The target is a bacterial DUF1971 domain-containing protein.

Target sequence: MNYQNEALPQGAVKAGSTPSMTEETVVPGILKKHLAPKGKFGYLVVEEGALQFVWEDDADNVLDADPEHPILIFPERYHHVSITGKVRFRVEFYDVGGIDIADSLSNEGERPGEDFL

Starting minibinder sequence: DEEDKRKLKIRKKMMREMIQDMKETAEENMTDEKAREKKLYVVDKFENKLDKLTSSDKVEDLFDKFFDYFFM

The predicted pose of the binder on its target:
């Protein structure tokens, strides 16, 4: 098994969470390649079963996740999640250093999804 | 059809749960009033769009954009 060994940074503040999702209920877009914005960490928590996590810049080093081994998702690093069997999981989101979604929205350039507003 | 109605119900419930969680965490954790108000305003716009949708495919698309907008 190839587990990540990272912890949430000190000062991280929860900004939100997905509900629990399974291989049957996950929204397909969540499985796509993602890039967390500056100052925001994802925290993938497996509640039951297992899944795999891949950094796009280190694709030969596939990471495993299970209820004892969550995945810390670093900002500004492309990644994706691979579901290979039964699993229940959620993704929690954390802001660091007081940075929040408003700061991300005020940066130059368009955020993905803004066209739905 | 029954499958689409089931998917629609599940997807709307999932997105509403996430929206509610985001509202609660914003109220609880954001000390910058201007930033908090902006986040809640955008969340509210997504919720209003969600309430009007009647197709599971469209809800999935909206949820995907909601996720990308706030979290990626």
């Amino acid at each position: 098994m190839n587990y990540q060994n990272e912890a949430l940074p000190q000062g991280a503040v929860k900004a939100g969470s997905t509900p629990s999702m399974t291989e049957e209920t996950v929204v397909p877009g969540i499985l796509k390649k993602h890039l967390a914005p500056k100052g925001k960490f994802g925290y993938l928590v497996v509640e039951e079963g297992a899944l795999q996590f891949v950094w796009e810049d280190d694709a030969d080093n596939v990471l495993d996740a299970d209820p004892e081994h969550p995945i810390l998702i670093f900002p500004e690093r492309y990644h994706h999640v691979s579901i290979t069997g039964k699993v229940r999981f959620r993704v929690e989101f954390y802001d660091v250093g007081g940075i929040d979604i408003a700061d991300s929205l005020s940066n130059e350039g368009e955020r993905p999804g803004e066209d739905f507003l | 059809d029954e499958e689409d109605k089931r998917k629609l119900k599940i997807r709307k419930k999932m997105m509403r749960e996430m929206i509610q969680d985001m509202k609660e965490t914003a109220e609880e954790n954001m000390t910058d009033e201007k930033a908090r108000e902006k986040k809640l305003y955008v969340v509210d716009k997504f919720e209003n769009k969600l309430d009007k949708l009647t197709s599971s495919d469209k809800v999935e698309d909206l949820f995907d954009k909601f996720f990308d907008y706030f979290f990626m």

Every structure and outcome here is computed by a predictive model, and none is measured in the laboratory.

Does a binder with arginine in place of Phe70 and leucine in place of Phe71 show enhanced affinity over the starting design?

Prediction: No, diminished. Both sit in the binder's third helix. Phe71 rests against target Phe93, whereas leucine only grazes target Lys40. Position 70 stays marginal, with arginine brushing the target's Lys40 and Arg111. The lost aromatic contact is a plausible cause. The start remains the incumbent, the best design so far.

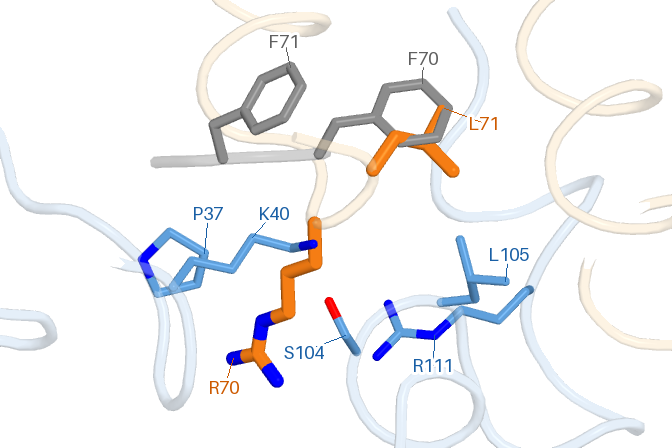
Leucine in place of Phe71 and arginine in place of Phe70 near target Lys40 and Arg111, with old side chains gray, new ones orange and target residues blue. The close-ups each come from a single predicted structure, whose polar contacts are dashed; the description keeps to bonds found in a majority of the models.

Up, down or flat: binding with glutamine in place of Arg11, threonine in place of Phe63 and lysine in place of Phe71?

Prediction: Sharply down. In the incumbent, first-helix Arg11 hydrogen-bonds to the backbone of target Thr25 and Val26, while the two phenylalanines cover target Val27 and Phe93. The mutant cannot be placed reliably, so its contacts are unknown. Making two hydrophobic anchors polar probably contributes.

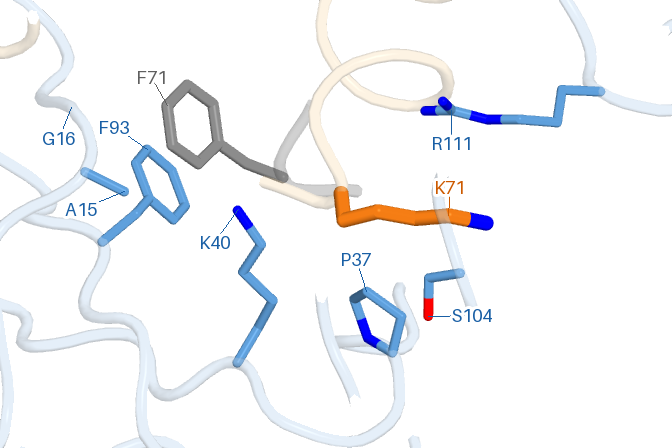
Lysine in place of Phe71, with target Pro37, Lys40 and Phe93.

Do glycine in place of Phe63, methionine in place of Lys65 and valine in place of Met72 favour binding or disfavour it?

Prediction: They strongly disfavour it. The original residues touch target Val27, target Gly113 and Phe116, and target Leu35, respectively. Again no trustworthy binding arrangement emerges. Glycine removes a whole side chain and tends to destabilize helices, which makes it a suspect.

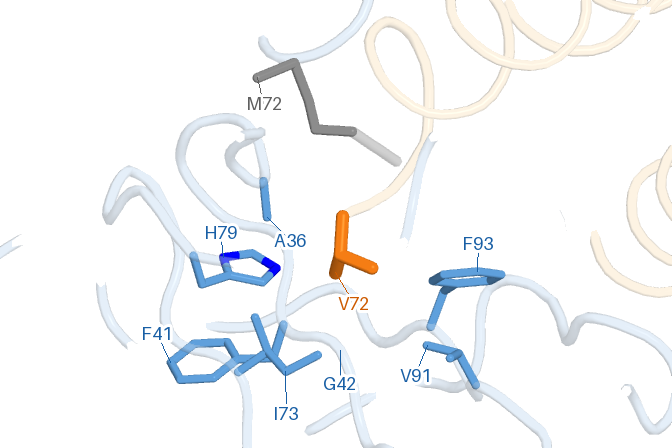
Valine in place of Met72, with target Ala36, Phe41 and Phe93.

Is it deleterious to put methionine in place of Phe63, leucine in place of Phe67 and tyrosine in place of Met72?

Prediction: No, it is about neutral. Met63 still meets target Val27. Leu67 keeps target Phe93 but trades Ile30 and His34 for Val27. At the binder's tip, Tyr72 reaches target His34 and Phe93 instead of Leu35, perhaps compensating for the lost rings. The incumbent stays.

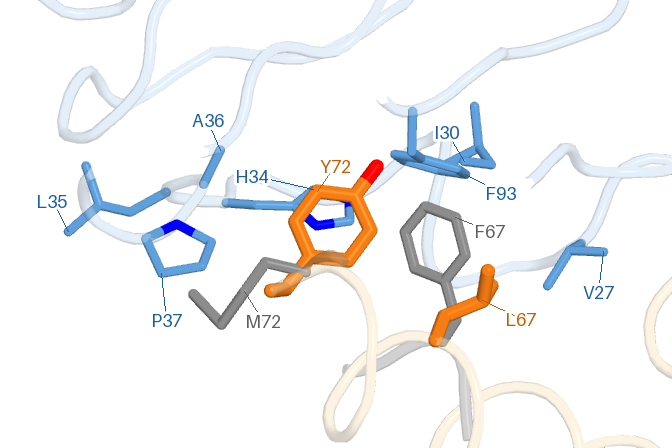
Tyrosine in place of Met72 and leucine in place of Phe67, with target Ile30, His34 and Phe93.

Does the mutant with alanine in place of Thr25 and glutamate in place of Asp64 show enhanced affinity?

Prediction: Yes, enhanced. In the first helix, Ala25 gives up threonine's contact with target Lys14 and its backbone hydrogen bond to target Ala15, and simply nestles against Ala15. In the third, Asp64 hardly reaches the target's Gly29 and Lys32; the longer glutamate lies against the first and forms a salt bridge with the second. Either swap could account for the gain, and both enter the new incumbent.

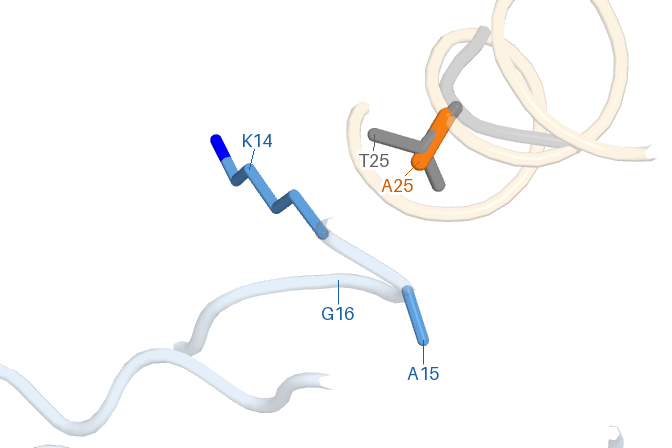
Alanine in place of Thr25, beside target Lys14, Ala15 and Gly16.

Does binding go up, go down or stay flat with leucine in place of Arg11 and phenylalanine in place of Glu17?

Prediction: Down. Leu11 retains contact with target Val27, but its side chain cannot donate arginine's hydrogen bonds to the backbone of target Thr25 and Val26. Nearby, Phe17 adds target Thr18 to the existing Pro19 contact, apparently without making up the difference.

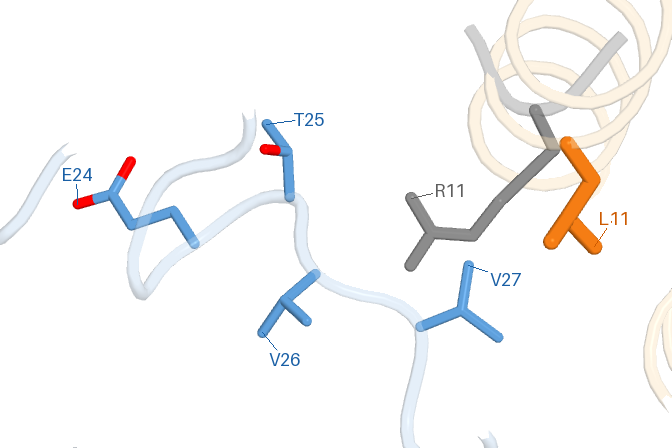
Leucine in place of Arg11, near target Thr25, Val26 and Val27.

Is binding favoured or disfavoured by phenylalanine in place of Met18, asparagine in place of Asp21 and lysine in place of Thr31?

Prediction: Favoured. In the first helix, Met18 touches only target Thr18, while phenylalanine spans Ser17, Thr18, Pro19 and Phe93. Asn21 keeps the hydrogen bond to the backbone of target Ser17 but forfeits the salt bridge to target Lys14. Loop position 31 makes no lasting contact either way. The broad ring is the likeliest contributor, though it is not tested alone. All three swaps carry forward.

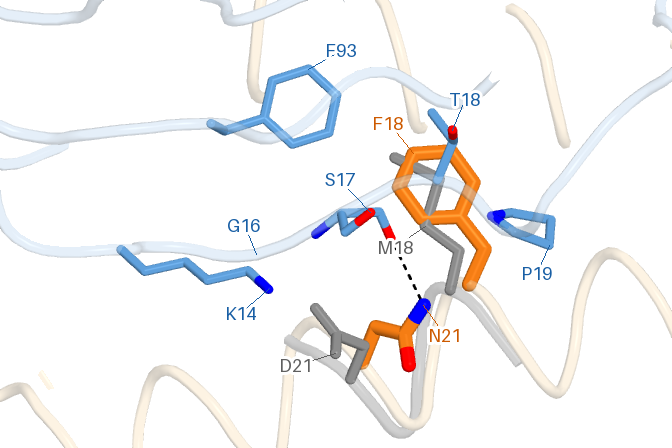
Phenylalanine in place of Met18 and asparagine in place of Asp21, with target Lys14, Ser17, Pro19 and Phe93.

Are threonine in place of Tyr69 and alanine in place of Phe70 deleterious to binding?

Prediction: No, they are advantageous. Tyr69 lies against the target's Leu105, Arg111, Glu114 and Leu117, whereas threonine merely skims Gly113. Position 70 moves from target Ile101 to Phe93, and binder Phe71 gains target Pro37. The many lost contacts make this hard to explain, but smaller side chains may let the third helix settle better. This mutant becomes the incumbent.

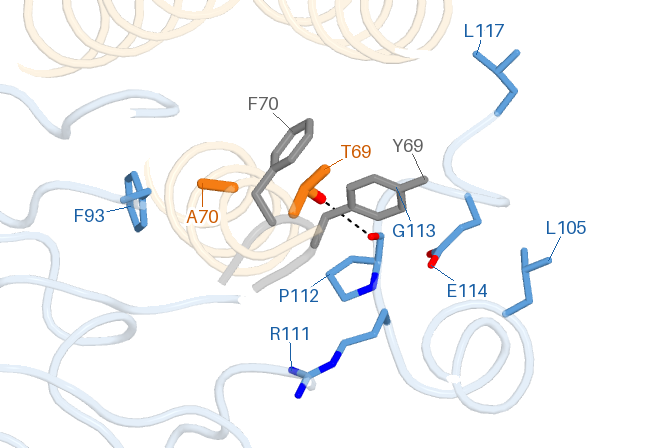
Threonine in place of Tyr69 and alanine in place of Phe70, with target Phe93, Leu105, Arg111 and Gly113.

Do lysine in place of Glu33 and glutamine in place of Glu60 enhance affinity over the incumbent?

Prediction: No, they diminish it. Position 33, in the second helix, has no steady partner before or after, and third-helix position 60 keeps touching target Val27. Binder Arg11 loses its hydrogen bond to target Thr25, but the swapped residues' own contacts offer no explanation.

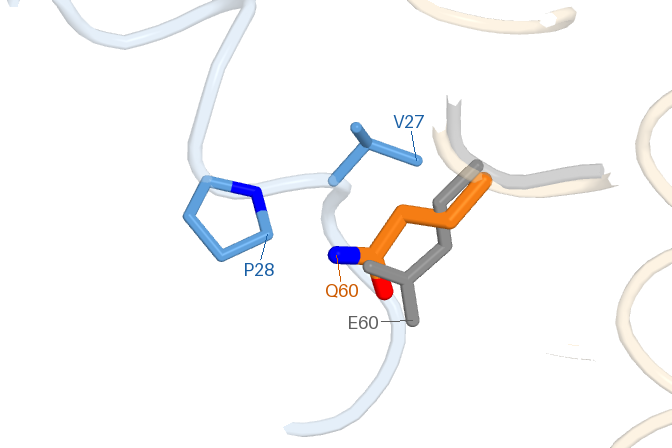
Glutamine in place of Glu60, near target Val27 and Pro28.

Up, down or flat: binding with alanine in place of Ser56 and methionine in place of Phe63?

Prediction: Down. Position 56, in the third helix, stays clear of the target. Phe63 now fills a hydrophobic patch formed by the target's Pro19, Met21, Val27 and Ile30, of which methionine reaches only Val27. The earlier neutral mutant also carries Met63, but there the ring has only Val27 to cover, which may explain the difference.

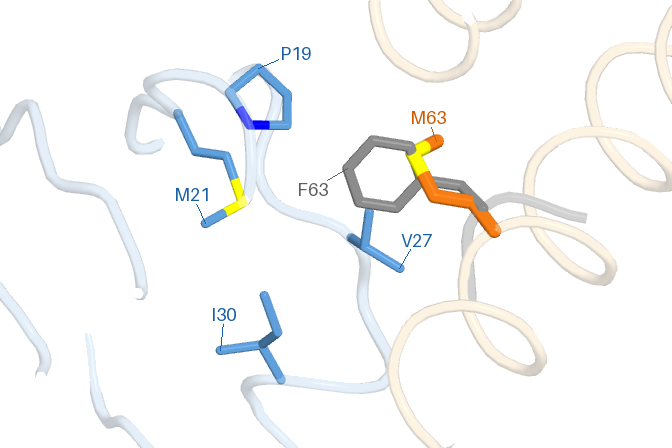
Methionine in place of Phe63, with target Pro19, Met21, Val27 and Ile30.

Do lysine in place of Glu33 and phenylalanine in place of Ala70 favour binding or disfavour it?

Prediction: They disfavour it. Alanine fits against target Phe93, while the restored ring only brushes target Phe93 and Lys40. Binder Phe71 shifts from target Pro37 toward Ile73 and His79, suggesting crowding. Lys33 again touches nothing steadily, yet it appears in two setbacks and cannot be cleared.

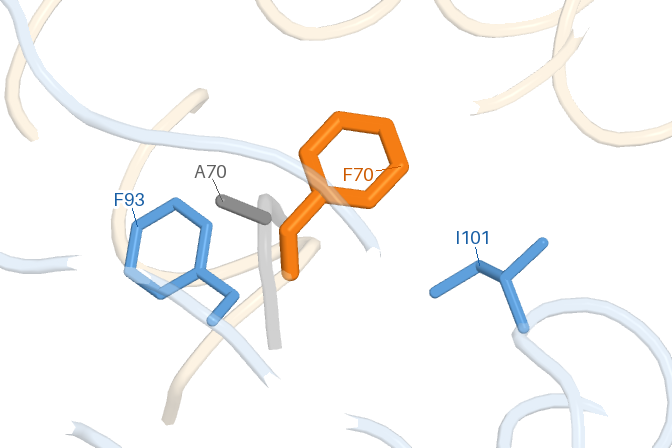
Phenylalanine in place of Ala70, with target Phe93 and Ile101.

Is binding harmed by phenylalanine in place of Arg11, glutamine in place of Glu60 and leucine in place of Phe67?

Prediction: Yes, it is harmed. Phe11 cannot hydrogen-bond to the backbone of target Thr25, and Gln60 loosens its contact with target Val27. Phe67 occupies a pocket lined by the target's Thr18, Ile30, His34, Val91 and Phe93; leucine retains only Ile30 and Phe93. Each swap gives something up, so the cost may be shared.

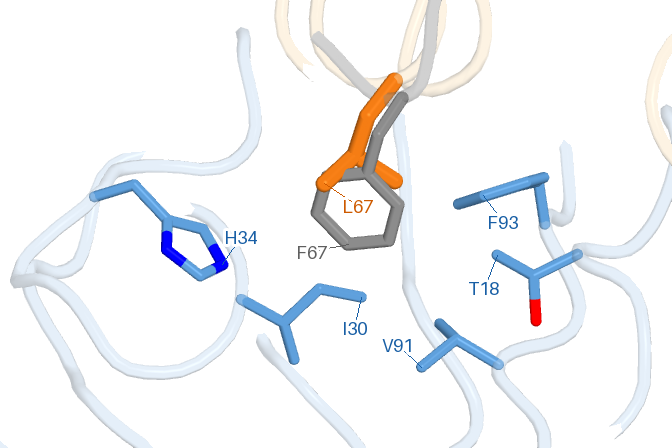
Leucine in place of Phe67, among target Thr18, Ile30, His34, Val91 and Phe93.

Does the mutant with phenylalanine in place of Met14 and asparagine in place of Phe46 show enhanced affinity?

Prediction: No, greatly diminished. First-helix Met14 touches target Thr25, whereas phenylalanine spreads over the target's Thr18, Pro19, Met21 and Val27. The binder shifts, and its Phe18 loses target Thr18 and Pro19, so the two rings may compete for space. In the second helix, polar Asn46 also abandons the aromatic contact with target Phe116.

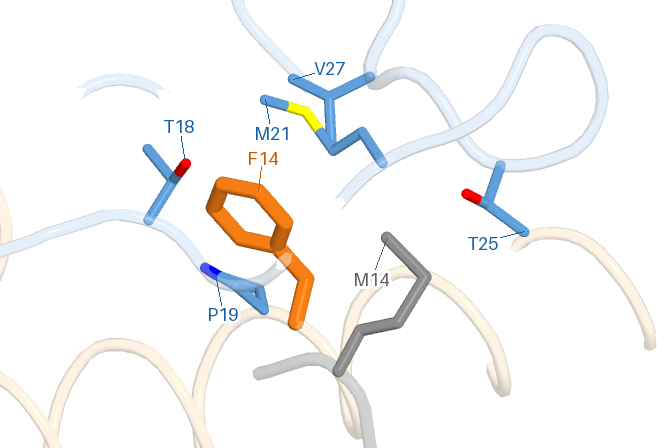
Phenylalanine in place of Met14, with target Thr18, Pro19, Met21 and Val27.

Which way does binding move with leucine in place of Phe63, arginine in place of Glu64 and valine in place of Phe71?

Prediction: Down. Leu63 withdraws from the hydrophobic patch, scarcely reaching target Val27. Arg64 keeps target Gly29 but cannot pair with the like-charged target Lys32. Val71 holds the target's Ala36 and Phe93 while losing Pro37 and Gly42. Reduced coverage and the broken salt bridge could both matter.

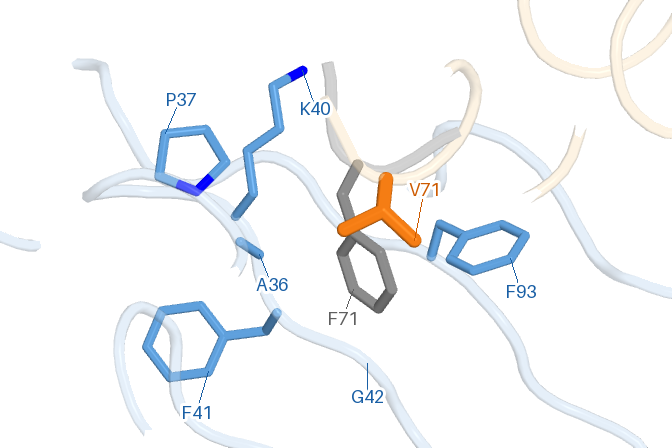
Valine in place of Phe71, with target Ala36, Pro37, Gly42 and Phe93.

Do methionine in place of Phe18, isoleucine in place of Val42 and leucine in place of Phe67 favour binding or disfavour it?

Prediction: They strongly disfavour it. Met18 loses target Ser17 and Pro19, and Leu67 keeps only target Phe93. Second-helix Ile42 reaches target Leu105, which valine does not. That seems poor compensation for removing two rings that converge on target Thr18 and Phe93.

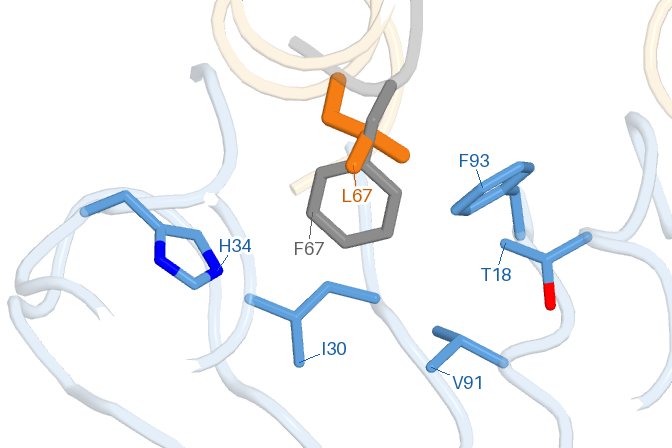
Leucine in place of Phe67, with target Thr18, Ile30 and Phe93.

Are serine in place of Ala25 and alanine in place of Glu64 deleterious to binding?

Prediction: Yes, deleterious. Ser25 stays against target Ala15 and adds a hydrogen bond to the backbone of target Gly16. Ala64 still touches target Gly29, but the salt bridge to target Lys32 is gone. Losing that charge pair is the simpler explanation, although serine's lower helix propensity could also count.

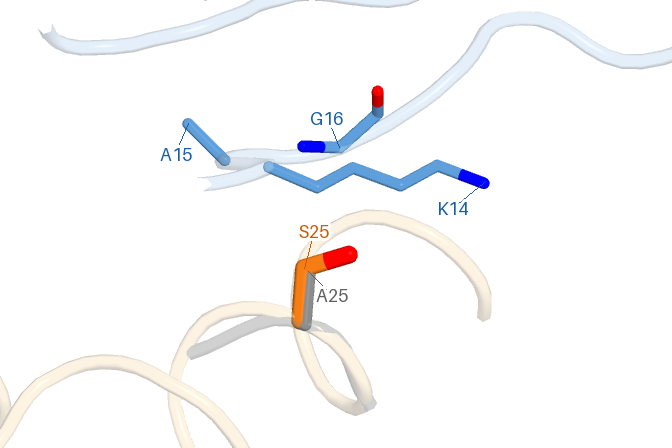
Serine in place of Ala25, beside target Ala15 and Gly16.

Is affinity enhanced by glycine in place of Phe18 and methionine in place of Lys45?

Prediction: No, it is much diminished. Gly18 leaves only faint contact with target Ser17 and Pro19, and second-helix Met45 loses lysine's contact with target Leu117. Binder Phe67 also slips from target Ile30 and His34, suggesting that the ring at position 18 helps seat its neighbours.

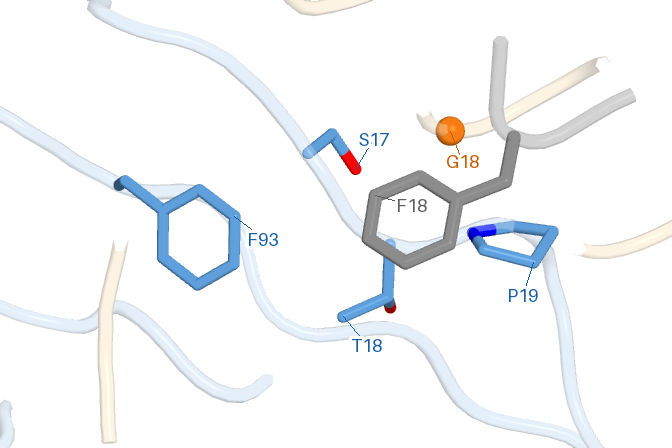
Glycine in place of Phe18, with target Ser17, Thr18, Pro19 and Phe93.

Up, down or flat: binding with valine in place of Met22 and leucine in place of Phe67?

Prediction: Down. From the first helix, Met22 stretches across the target's Ala15, Gly16 and Phe93; the shorter valine only grazes the first two. Leu67 loses target Thr18 and Val91. Both swaps appear to leave the area around target Phe93 underfilled.

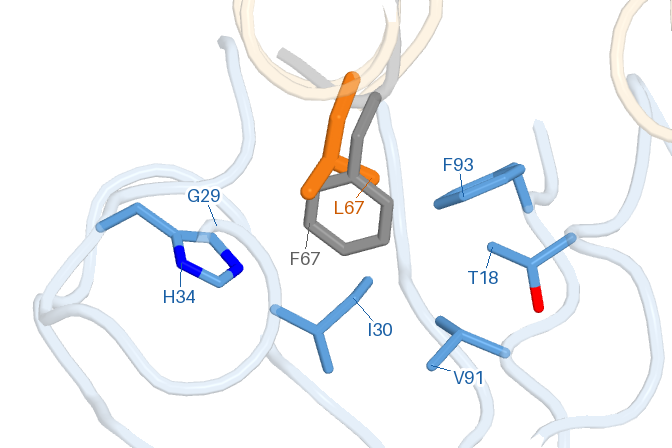
Leucine in place of Phe67, with target Thr18, His34, Val91 and Phe93.

The best design overall is the incumbent carrying Phe18, Asn21, Ala25, Lys31, Glu64, Thr69 and Ala70. Its predicted binding is far better than the start's, and its interface is modelled with confidence.

Final sequence: DEEDKRKLKIRKKMMREFIQNMKEAAEENMKDEKAREKKLYVVDKFENKLDKLTSSDKVEDLFEKFFDTAFM

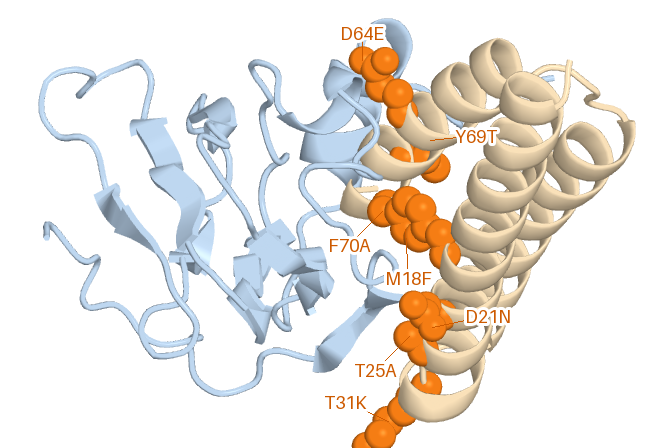
The whole final complex, with the target pale blue, the binder pale orange and side chains that differ from the start as orange spheres.

The predictions favour a hydrophobic core built from the binder's first and third helices, with the caveat that every mutant combines several swaps. Binder Phe18, Met22, Phe67 and Phe71 surround target Phe93, Phe63 covers the patch around target Val27, and Phe46 meets target Phe116. Smaller side chains at these positions accompany predicted losses, except in one early mutant that also gains a ring at position 72.

Around that core, the predictions favour binder Glu64 opposite target Lys32, and hydrogen-bond donors such as Arg11 and Asn21 facing the target's backbone. Small residues seem to suit binder positions 25, 69 and 70. They argue against extra bulk at 14 or 70, a hydrophobic residue at 11, glycine in the core and removal of the negative charge at 64.